# Exploring an antibody interface with a DUF3253 protein

The target was a DUF3253 domain-containing protein from Actinomycetes.

Target sequence (residues unprefixed): MPDHPSADELRAEILRIAEQRGSDKTLCPSEAARGLGGDTWRDLMPEARRIAFDLAGEGLVDVTQHGDRVEPGVRGPIRIRWVGEPG

Starting antibody Fv (heavy chain H: and light chain L:, each numbered sequentially): VH: QVQLLESGGKLVKPGGSLRLSCAASGFTSRNFHSIWIRQAPGKGLEWISYILSRVDVSIYADSLMGRFTISRDNAKNSLYLQMNSLRTEDTAVYYCARTKQGYNRDSSGFKIEFHWGQGTLVTVSS VL: DIVMTQSPLSLPVTPGEPASISCRSSQSLLTIDGDTFLEWYLQKPGQSPQLLIYLVSNRYSGVPDRFSGSGSGTDFTLKISRVEAEDAGVYYCMQSFVVRYTFGGGTKVEIK

Co-folded model of the target and the binder:
Amino acid sequence: MPDHPSADELRAEILRIAEQRGSDKTLCPSEAARGLGGDTWRDLMPEARRIAFDLAGEGLVDVTQHGDRVEPGVRGPIRIRWVGEPG
Amino acid sequence: QVQLLESGGKLVKPGGSLRLSCAASGFTSRNFHSIWIRQAPGKGLEWISYILSRVDVSIYADSLMGRFTISRDNAKNSLYLQMNSLRTEDTAVYYCARTKQGYNRDSSGFKIEFHWGQGTLVTVSS
Amino acid sequence: DIVMTQSPLSLPVTPGEPASISCRSSQSLLTIDGDTFLEWYLQKPGQSPQLLIYLVSNRYSGVPDRFSGSGSGTDFTLKISRVEAEDAGVYYCMQSFVVRYTFGGGTKVEIK
Repeated sequence: MPDHPSADELRAEILRIAEQRGSDKTLCPSEAARGLGGDTWRDLMPEARRIAFDLAGEGLVDVTQHGDRVEPGVRGPIRIRWVGEPG
Repeated sequence: QVQLLESGGKLVKPGGSLRLSCAASGFTSRNFHSIWIRQAPGKGLEWISYILSRVDVSIYADSLMGRFTISRDNAKNSLYLQMNSLRTEDTAVYYCARTKQGYNRDSSGFKIEFHWGQGTLVTVSS
Repeated sequence: DIVMTQSPLSLPVTPGEPASISCRSSQSLLTIDGDTFLEWYLQKPGQSPQLLIYLVSNRYSGVPDRFSGSGSGTDFTLKISRVEAEDAGVYYCMQSFVVRYTFGGGTKVEIK
């Protein structure tokens, strides 16, 4: 049976794209969601957003708006930036 | 000089199982994602499985229908593909590959590495 | 999955003449930050594939300048300005935009 995208797969895709893009660029969570969810990608967006902040808490990425680091609870679109070497 | 060497390809009957190995040497970094790609005789390339460099999460092509499992042993610098419930359409040369790509702090631009093994032939036939 | 469609399937070329191969993706490979993750590979007879072009237009190390890539979004082209005998083989486009990498069906370049 084809797998529906899991939280672990979405986490992996976010990390893969973030690392690929490097610390001077960012990704939108929708990029990972679209890659895994196809036409139903919007259904993945709440989880993609949660995962982004979880990864930021682990020191692997930053979550930003307009280039500035933000914390969970902010409104509006976010960006994800690779940090790499955790702590 | 880096090297990837697949092994384990052979003739098996439909419904059978087979484990492929890929030994890596010369790599100085753990930041490579590991991939299995196959090519049926006379056909194109098909990505089948991907395991990330830093997390133990594996992603598979939907066409595999859950029959294959990728794994790795970092201590032996090896990648594996367990293939179960083999079908005649699984006949192919199986390549392992390692890839790293992105903007990193050691360079001023985008860098890419994509290293392929020589392939190992799996034939599924009665 | 992102479908990659190549044309032509077979391309006989007279030595010294140009060749052009098209690739189309079923969705945009352009990131929000402006990079397009489209690669070209050559598989020579009896060999593993080798990388030629990454990010649409950048030649990989050691790739001759007669190879060039272009395109945007969903439509991409590989050109060989003067085909040489050593260029024979099957050319594949590939997207690395998402983890489920997909290849085009291949274009077999034959030297006449």

Nothing was measured in a lab; all structures and effects on binding are computed predictions.

## 1. H:G102→N and L:F37→E

H:G102 in CDR-H3 grazed E19 and Q20, while L:F37 in CDR-L1 rested against Q20. This variant was predicted to bind far less strongly than the starting design, which remained the reference.

No reliable pose emerged, so contacts could not explain the loss. Replacing an aromatic ring with a charge may have hurt, as may losing glycine's flexibility.

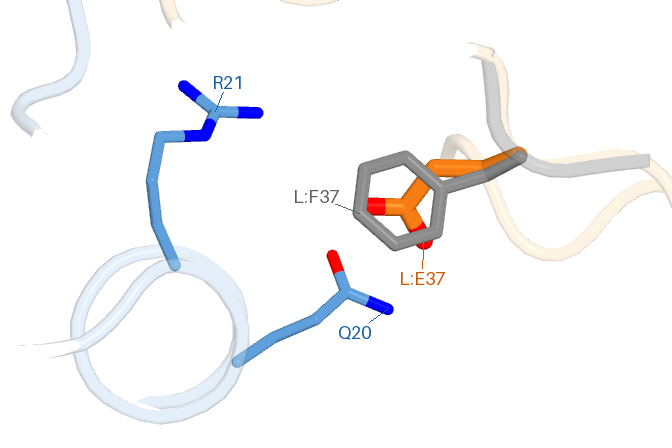
L:F37→E overlaid on the earlier pose near Q20 and R21, with the old side chain gray, the new one orange and target residues blue. Each close-up shows one of several predicted models, with close polar atoms joined by dashes; only those that persist from model to model count as bonds in the text.

## 2. H:V57→M and L:S96→Q

H:V57 in CDR-H2 touched D8 and A12, and the backbone of L:S96 in CDR-L3 hydrogen-bonded to R16. Together, the substitutions tended to worsen predicted binding and were dropped.

Methionine lay against R11, A12 and L15, and glutamine kept the backbone bond. H:D62 came close to E9, suggesting charge repulsion, but neither substitution could be blamed alone.

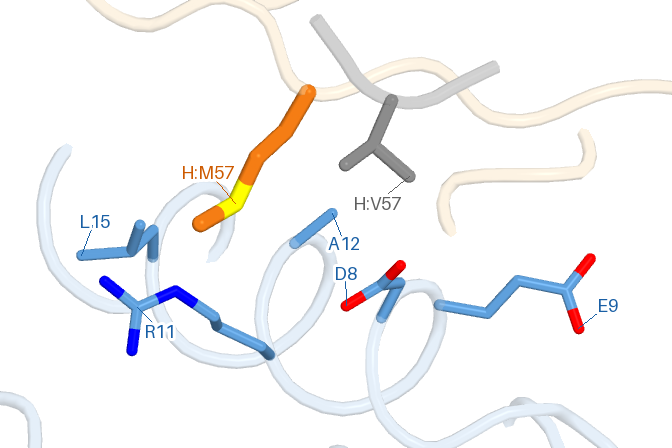
H:V57→M beside target residues D8, R11, A12 and L15.

## 3. L:S96→Y and L:V98→I

In CDR-L3, L:S96 bonded to R16 through its backbone and L:V98 leaned on G35. The variant's predicted affinity trailed the reference's by a wide margin.

The complex could not be modelled with confidence. Tyrosine may have been too bulky for serine's place, though this pair alone could not show that.

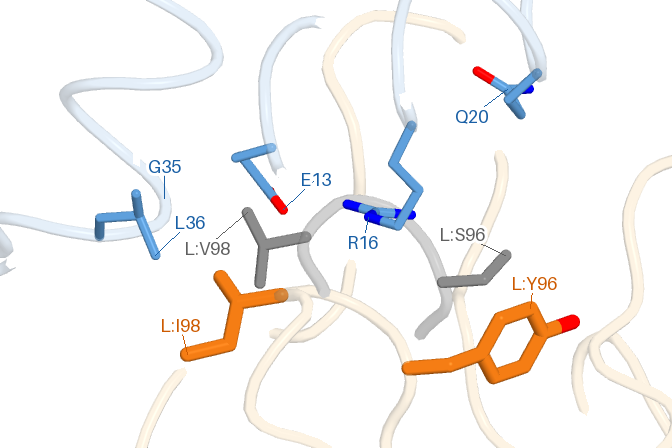
L:S96→Y and L:V98→I with target residues E13, R16, Q20, G35 and L36.

## 4. L:F97→Y

L:F97 in CDR-L3 also made a backbone hydrogen bond to R16. With tyrosine in place, predicted binding stayed about level, and the reference stood.

The bond survived, and H:Q101 gained one to Q20. A contact made through the backbone probably had little use for an extra side-chain hydroxyl.

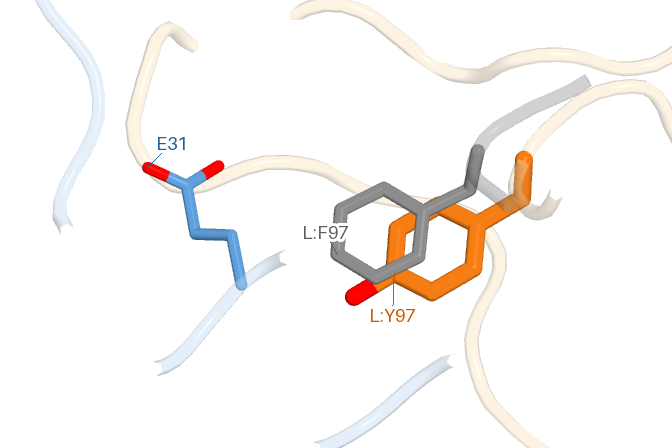
L:F97→Y near target residue E31.

## 5. H:G102→E and L:I32→T

H:G102 skimmed E19 and Q20, while L:I32 in CDR-L1 contacted E31 and R79. The variant was predicted to bind about as strongly as the reference and was not kept.

Threonine hydrogen-bonded to E31, and the new glutamate only brushed Q20. Hydrogen bonds appeared elsewhere while some packing disappeared, so gains and losses may have cancelled.

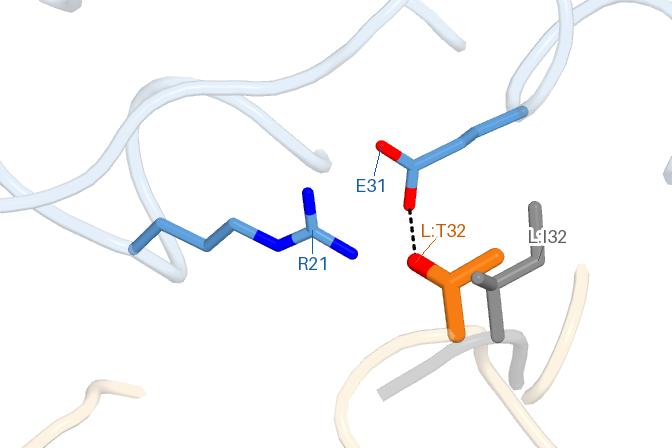
L:I32→T near target residues R21 and E31, with the old binder overlaid on the new pose.

## 6. L:V98→I

L:V98 sat against G35. Lengthening it to isoleucine tended to leave predicted binding alone, so valine stayed.

Isoleucine kept the G35 contact. Its harmlessness here pointed to L:S96→Y, alone or in combination, as the likely problem in variant 3.

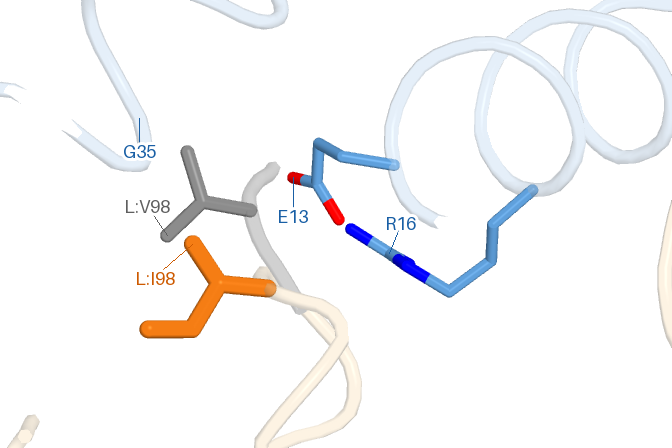
L:V98→I with target residues E13, R16 and G35.

## 7. L:D35→E and L:V98→R

L:D35 in CDR-L1 formed a salt bridge with K25, and L:V98 touched G35. The computed affinity of this pair fell short of the reference's.

Arginine still reached G35, but glutamate found no lasting partner despite keeping the negative charge. H:Y103 also lost its backbone bond to Q20. These losses may have outweighed new CDR-H2 contacts, though the substitutions' effects could not be separated.

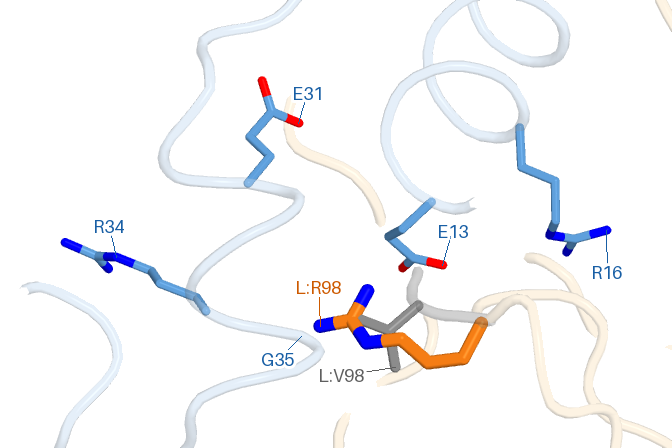
L:V98→R among target residues E13, R16, E31, R34 and G35.

## 8. L:D33→L

L:D33 in CDR-L1 lay against R21 and K25 without forming a salt bridge to either. With leucine in place, predicted binding rose, and this variant became the reference.

Leucine touched the same two residues. Arginine and lysine carry their charges on long hydrocarbon stems, which plausibly suited a nonpolar neighbour better than a partly buried carboxylate. Elsewhere, H:S53 and H:Q101 gained hydrogen bonds to E19 and Q20 respectively, although both bonds had appeared in variant 5 without a net benefit.

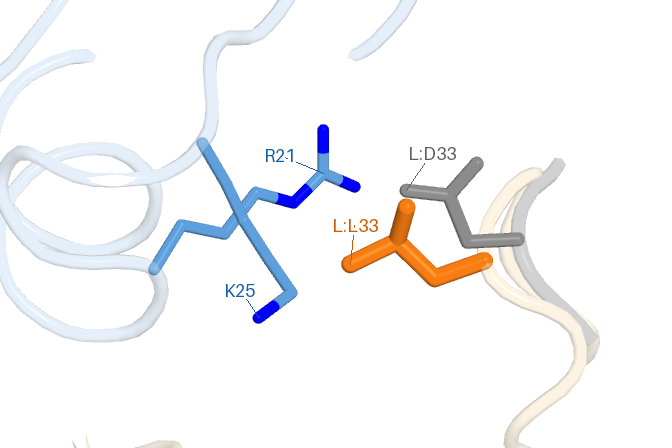
L:D33→L beside target residues R21 and K25, with the old binder overlaid on the new pose.

## 9. H:V57→L

In the new reference, H:V57 touched only A12. The leucine variant was predicted to bind more strongly and was carried forward.

Leucine spanned D8, R11 and A12, so it probably helped by covering more of the helix. The similarly long methionine had fared worse in variant 2, but it differed in shape and came with a second substitution.

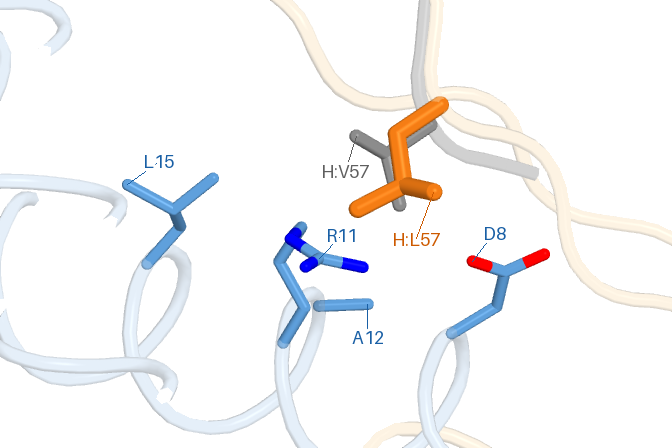
H:V57→L with target residues D8, R11, A12 and L15.

## 10. H:R54→Y

H:R54 in CDR-H2 formed a salt bridge with E19, rested on W82 and hydrogen-bonded to the backbone of E85. Tyrosine made little difference to predicted binding and was not adopted.

Its ring met E19 and W82, perhaps making up in packing for the lost polar bonds.

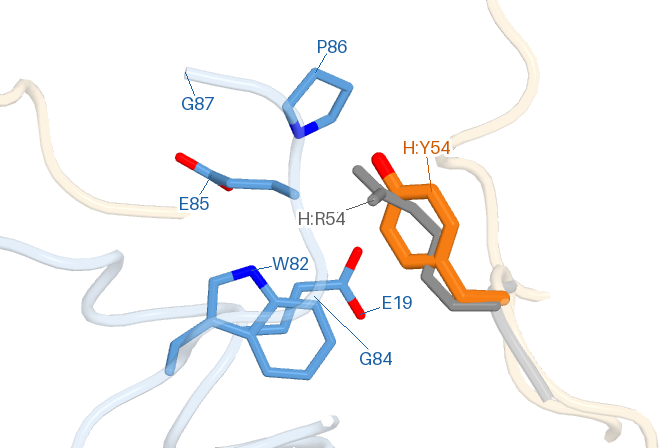
H:R54→Y near target residues E19, W82 and E85.

## 11. H:N31→K and H:R54→G

H:N31 in CDR-H1 touched G87, while H:R54 engaged E19, W82 and E85. The variant's modelled affinity roughly equalled that of the reference, which was retained.

Lysine stayed on G87, and glycine made no consistent contact. H:H33 picked up a hydrogen bond to E19, which may have helped cover for the missing arginine.

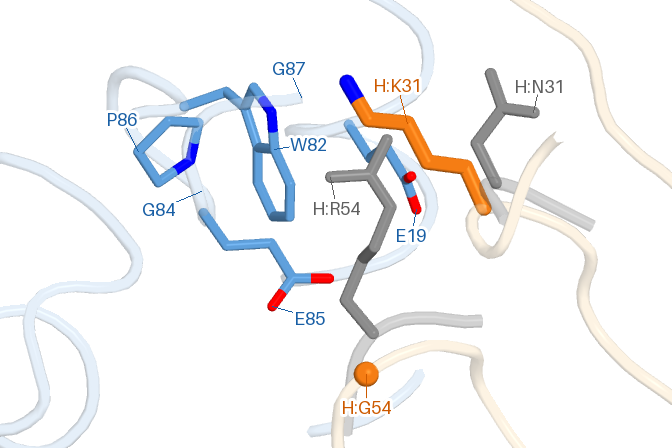
H:N31→K and H:R54→G with target residues E19, W82, E85 and G87.

## 12. H:Y103→F and L:F97→Y

H:Y103 in CDR-H3 nestled against Q20, R21 and K25, bonding backbone to backbone with Q20. L:F97 bonded to R16 and touched G35. With both substitutions in place, predicted binding fell sharply.

H:F103 kept only K25, and L:Y97 only the R16 bond. Because L:F97→Y had been neutral in an earlier background, suspicion fell on H:Y103→F. The lost hydroxyl may have helped seat the loop.

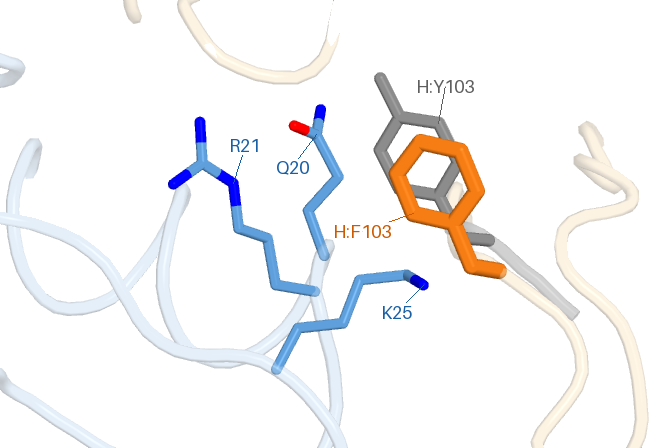
H:Y103→F beside target residues Q20, R21 and K25.

## 13. H:R54→I

This substitution replaced the arginine that contacted E19, W82 and E85 with a branched, nonpolar side chain. The variant was expected to bind about as strongly as the reference, so arginine stayed.

Isoleucine lay against W82, G84 and E85. As with tyrosine and glycine, the salt bridge seemed dispensable.

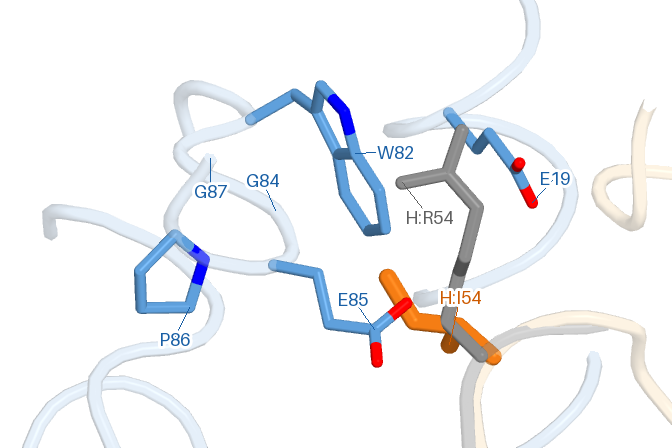
H:R54→I near target residues E19, W82, G84 and E85.

## 14. L:I32→A and L:V99→I

L:I32 touched E31, while L:V99 in CDR-L3 leaned on R16 and made a backbone hydrogen bond to E13. The pair tended to improve predicted binding and became the reference.

L:I99 kept the bond and packed across A12, E13 and R16, whereas alanine only grazed R21 and E31. Fuller coverage of the helix was a plausible cause, but neither substitution was tried alone.

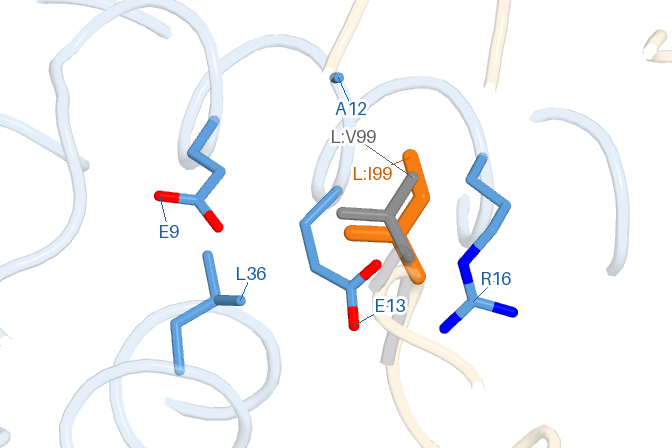
L:V99→I with target residues A12, E13 and R16.

## 15. L:F37→G

The ring of L:F37 rested against Q20. The predicted affinity conferred by glycine trailed that of the reference, so phenylalanine stayed.

Glycine held no stable contact, and gains at H:H33 and L:A32 apparently did not compensate. Together with variant 1, this suggested that the ring provided useful packing.

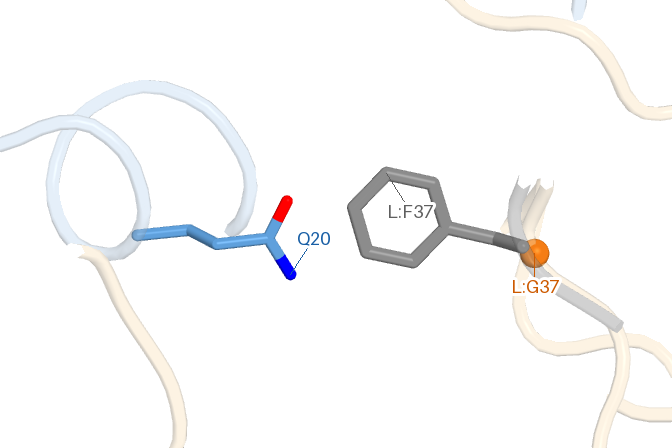
L:F37→G beside target residue Q20.

## What the target wants from a binder

The best design was variant 14, which carried L:D33→L, H:V57→L, L:I32→A and L:V99→I. It was predicted to bind far better than the start, through a confidently modelled interface.

Final sequence: VH: QVQLLESGGKLVKPGGSLRLSCAASGFTSRNFHSIWIRQAPGKGLEWISYILSRVDLSIYADSLMGRFTISRDNAKNSLYLQMNSLRTEDTAVYYCARTKQGYNRDSSGFKIEFHWGQGTLVTVSS VL: DIVMTQSPLSLPVTPGEPASISCRSSQSLLTALGDTFLEWYLQKPGQSPQLLIYLVSNRYSGVPDRFSGSGSGTDFTLKISRVEAEDAGVYYCMQSFVIRYTFGGGTKVEIK

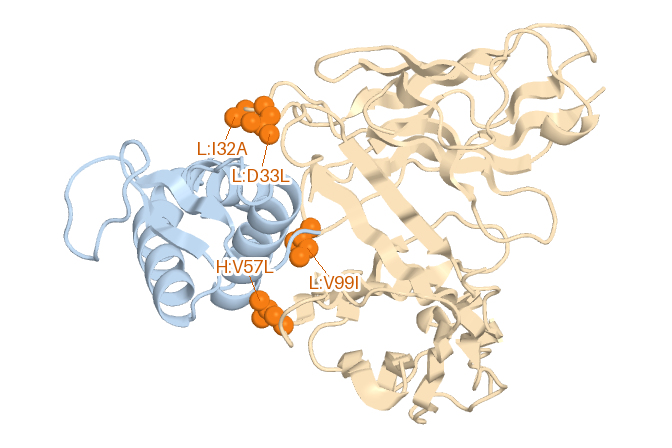
The final complex, with the target pale blue, the binder pale orange and the substituted side chains as orange spheres.

The predictions favored medium-sized nonpolar side chains on two patches: leucine at H:57 and isoleucine at L:99 along the helix from D8 to R16, and leucine at L:33 against R21 and K25. The isoleucine was tested only alongside alanine at L:32.

They also favored keeping tyrosine at H:103 and phenylalanine at L:37 around Q20, with the CDR-L3 backbone bonded to E13 and R16. H:54 tolerated very different side chains despite its many contacts.

The changes to avoid were stripping the ring from L:37 and, on the less certain evidence of paired substitutions, removing the H:Y103 hydroxyl, enlarging L:S96, or combining glutamate at L:35 with arginine at L:98.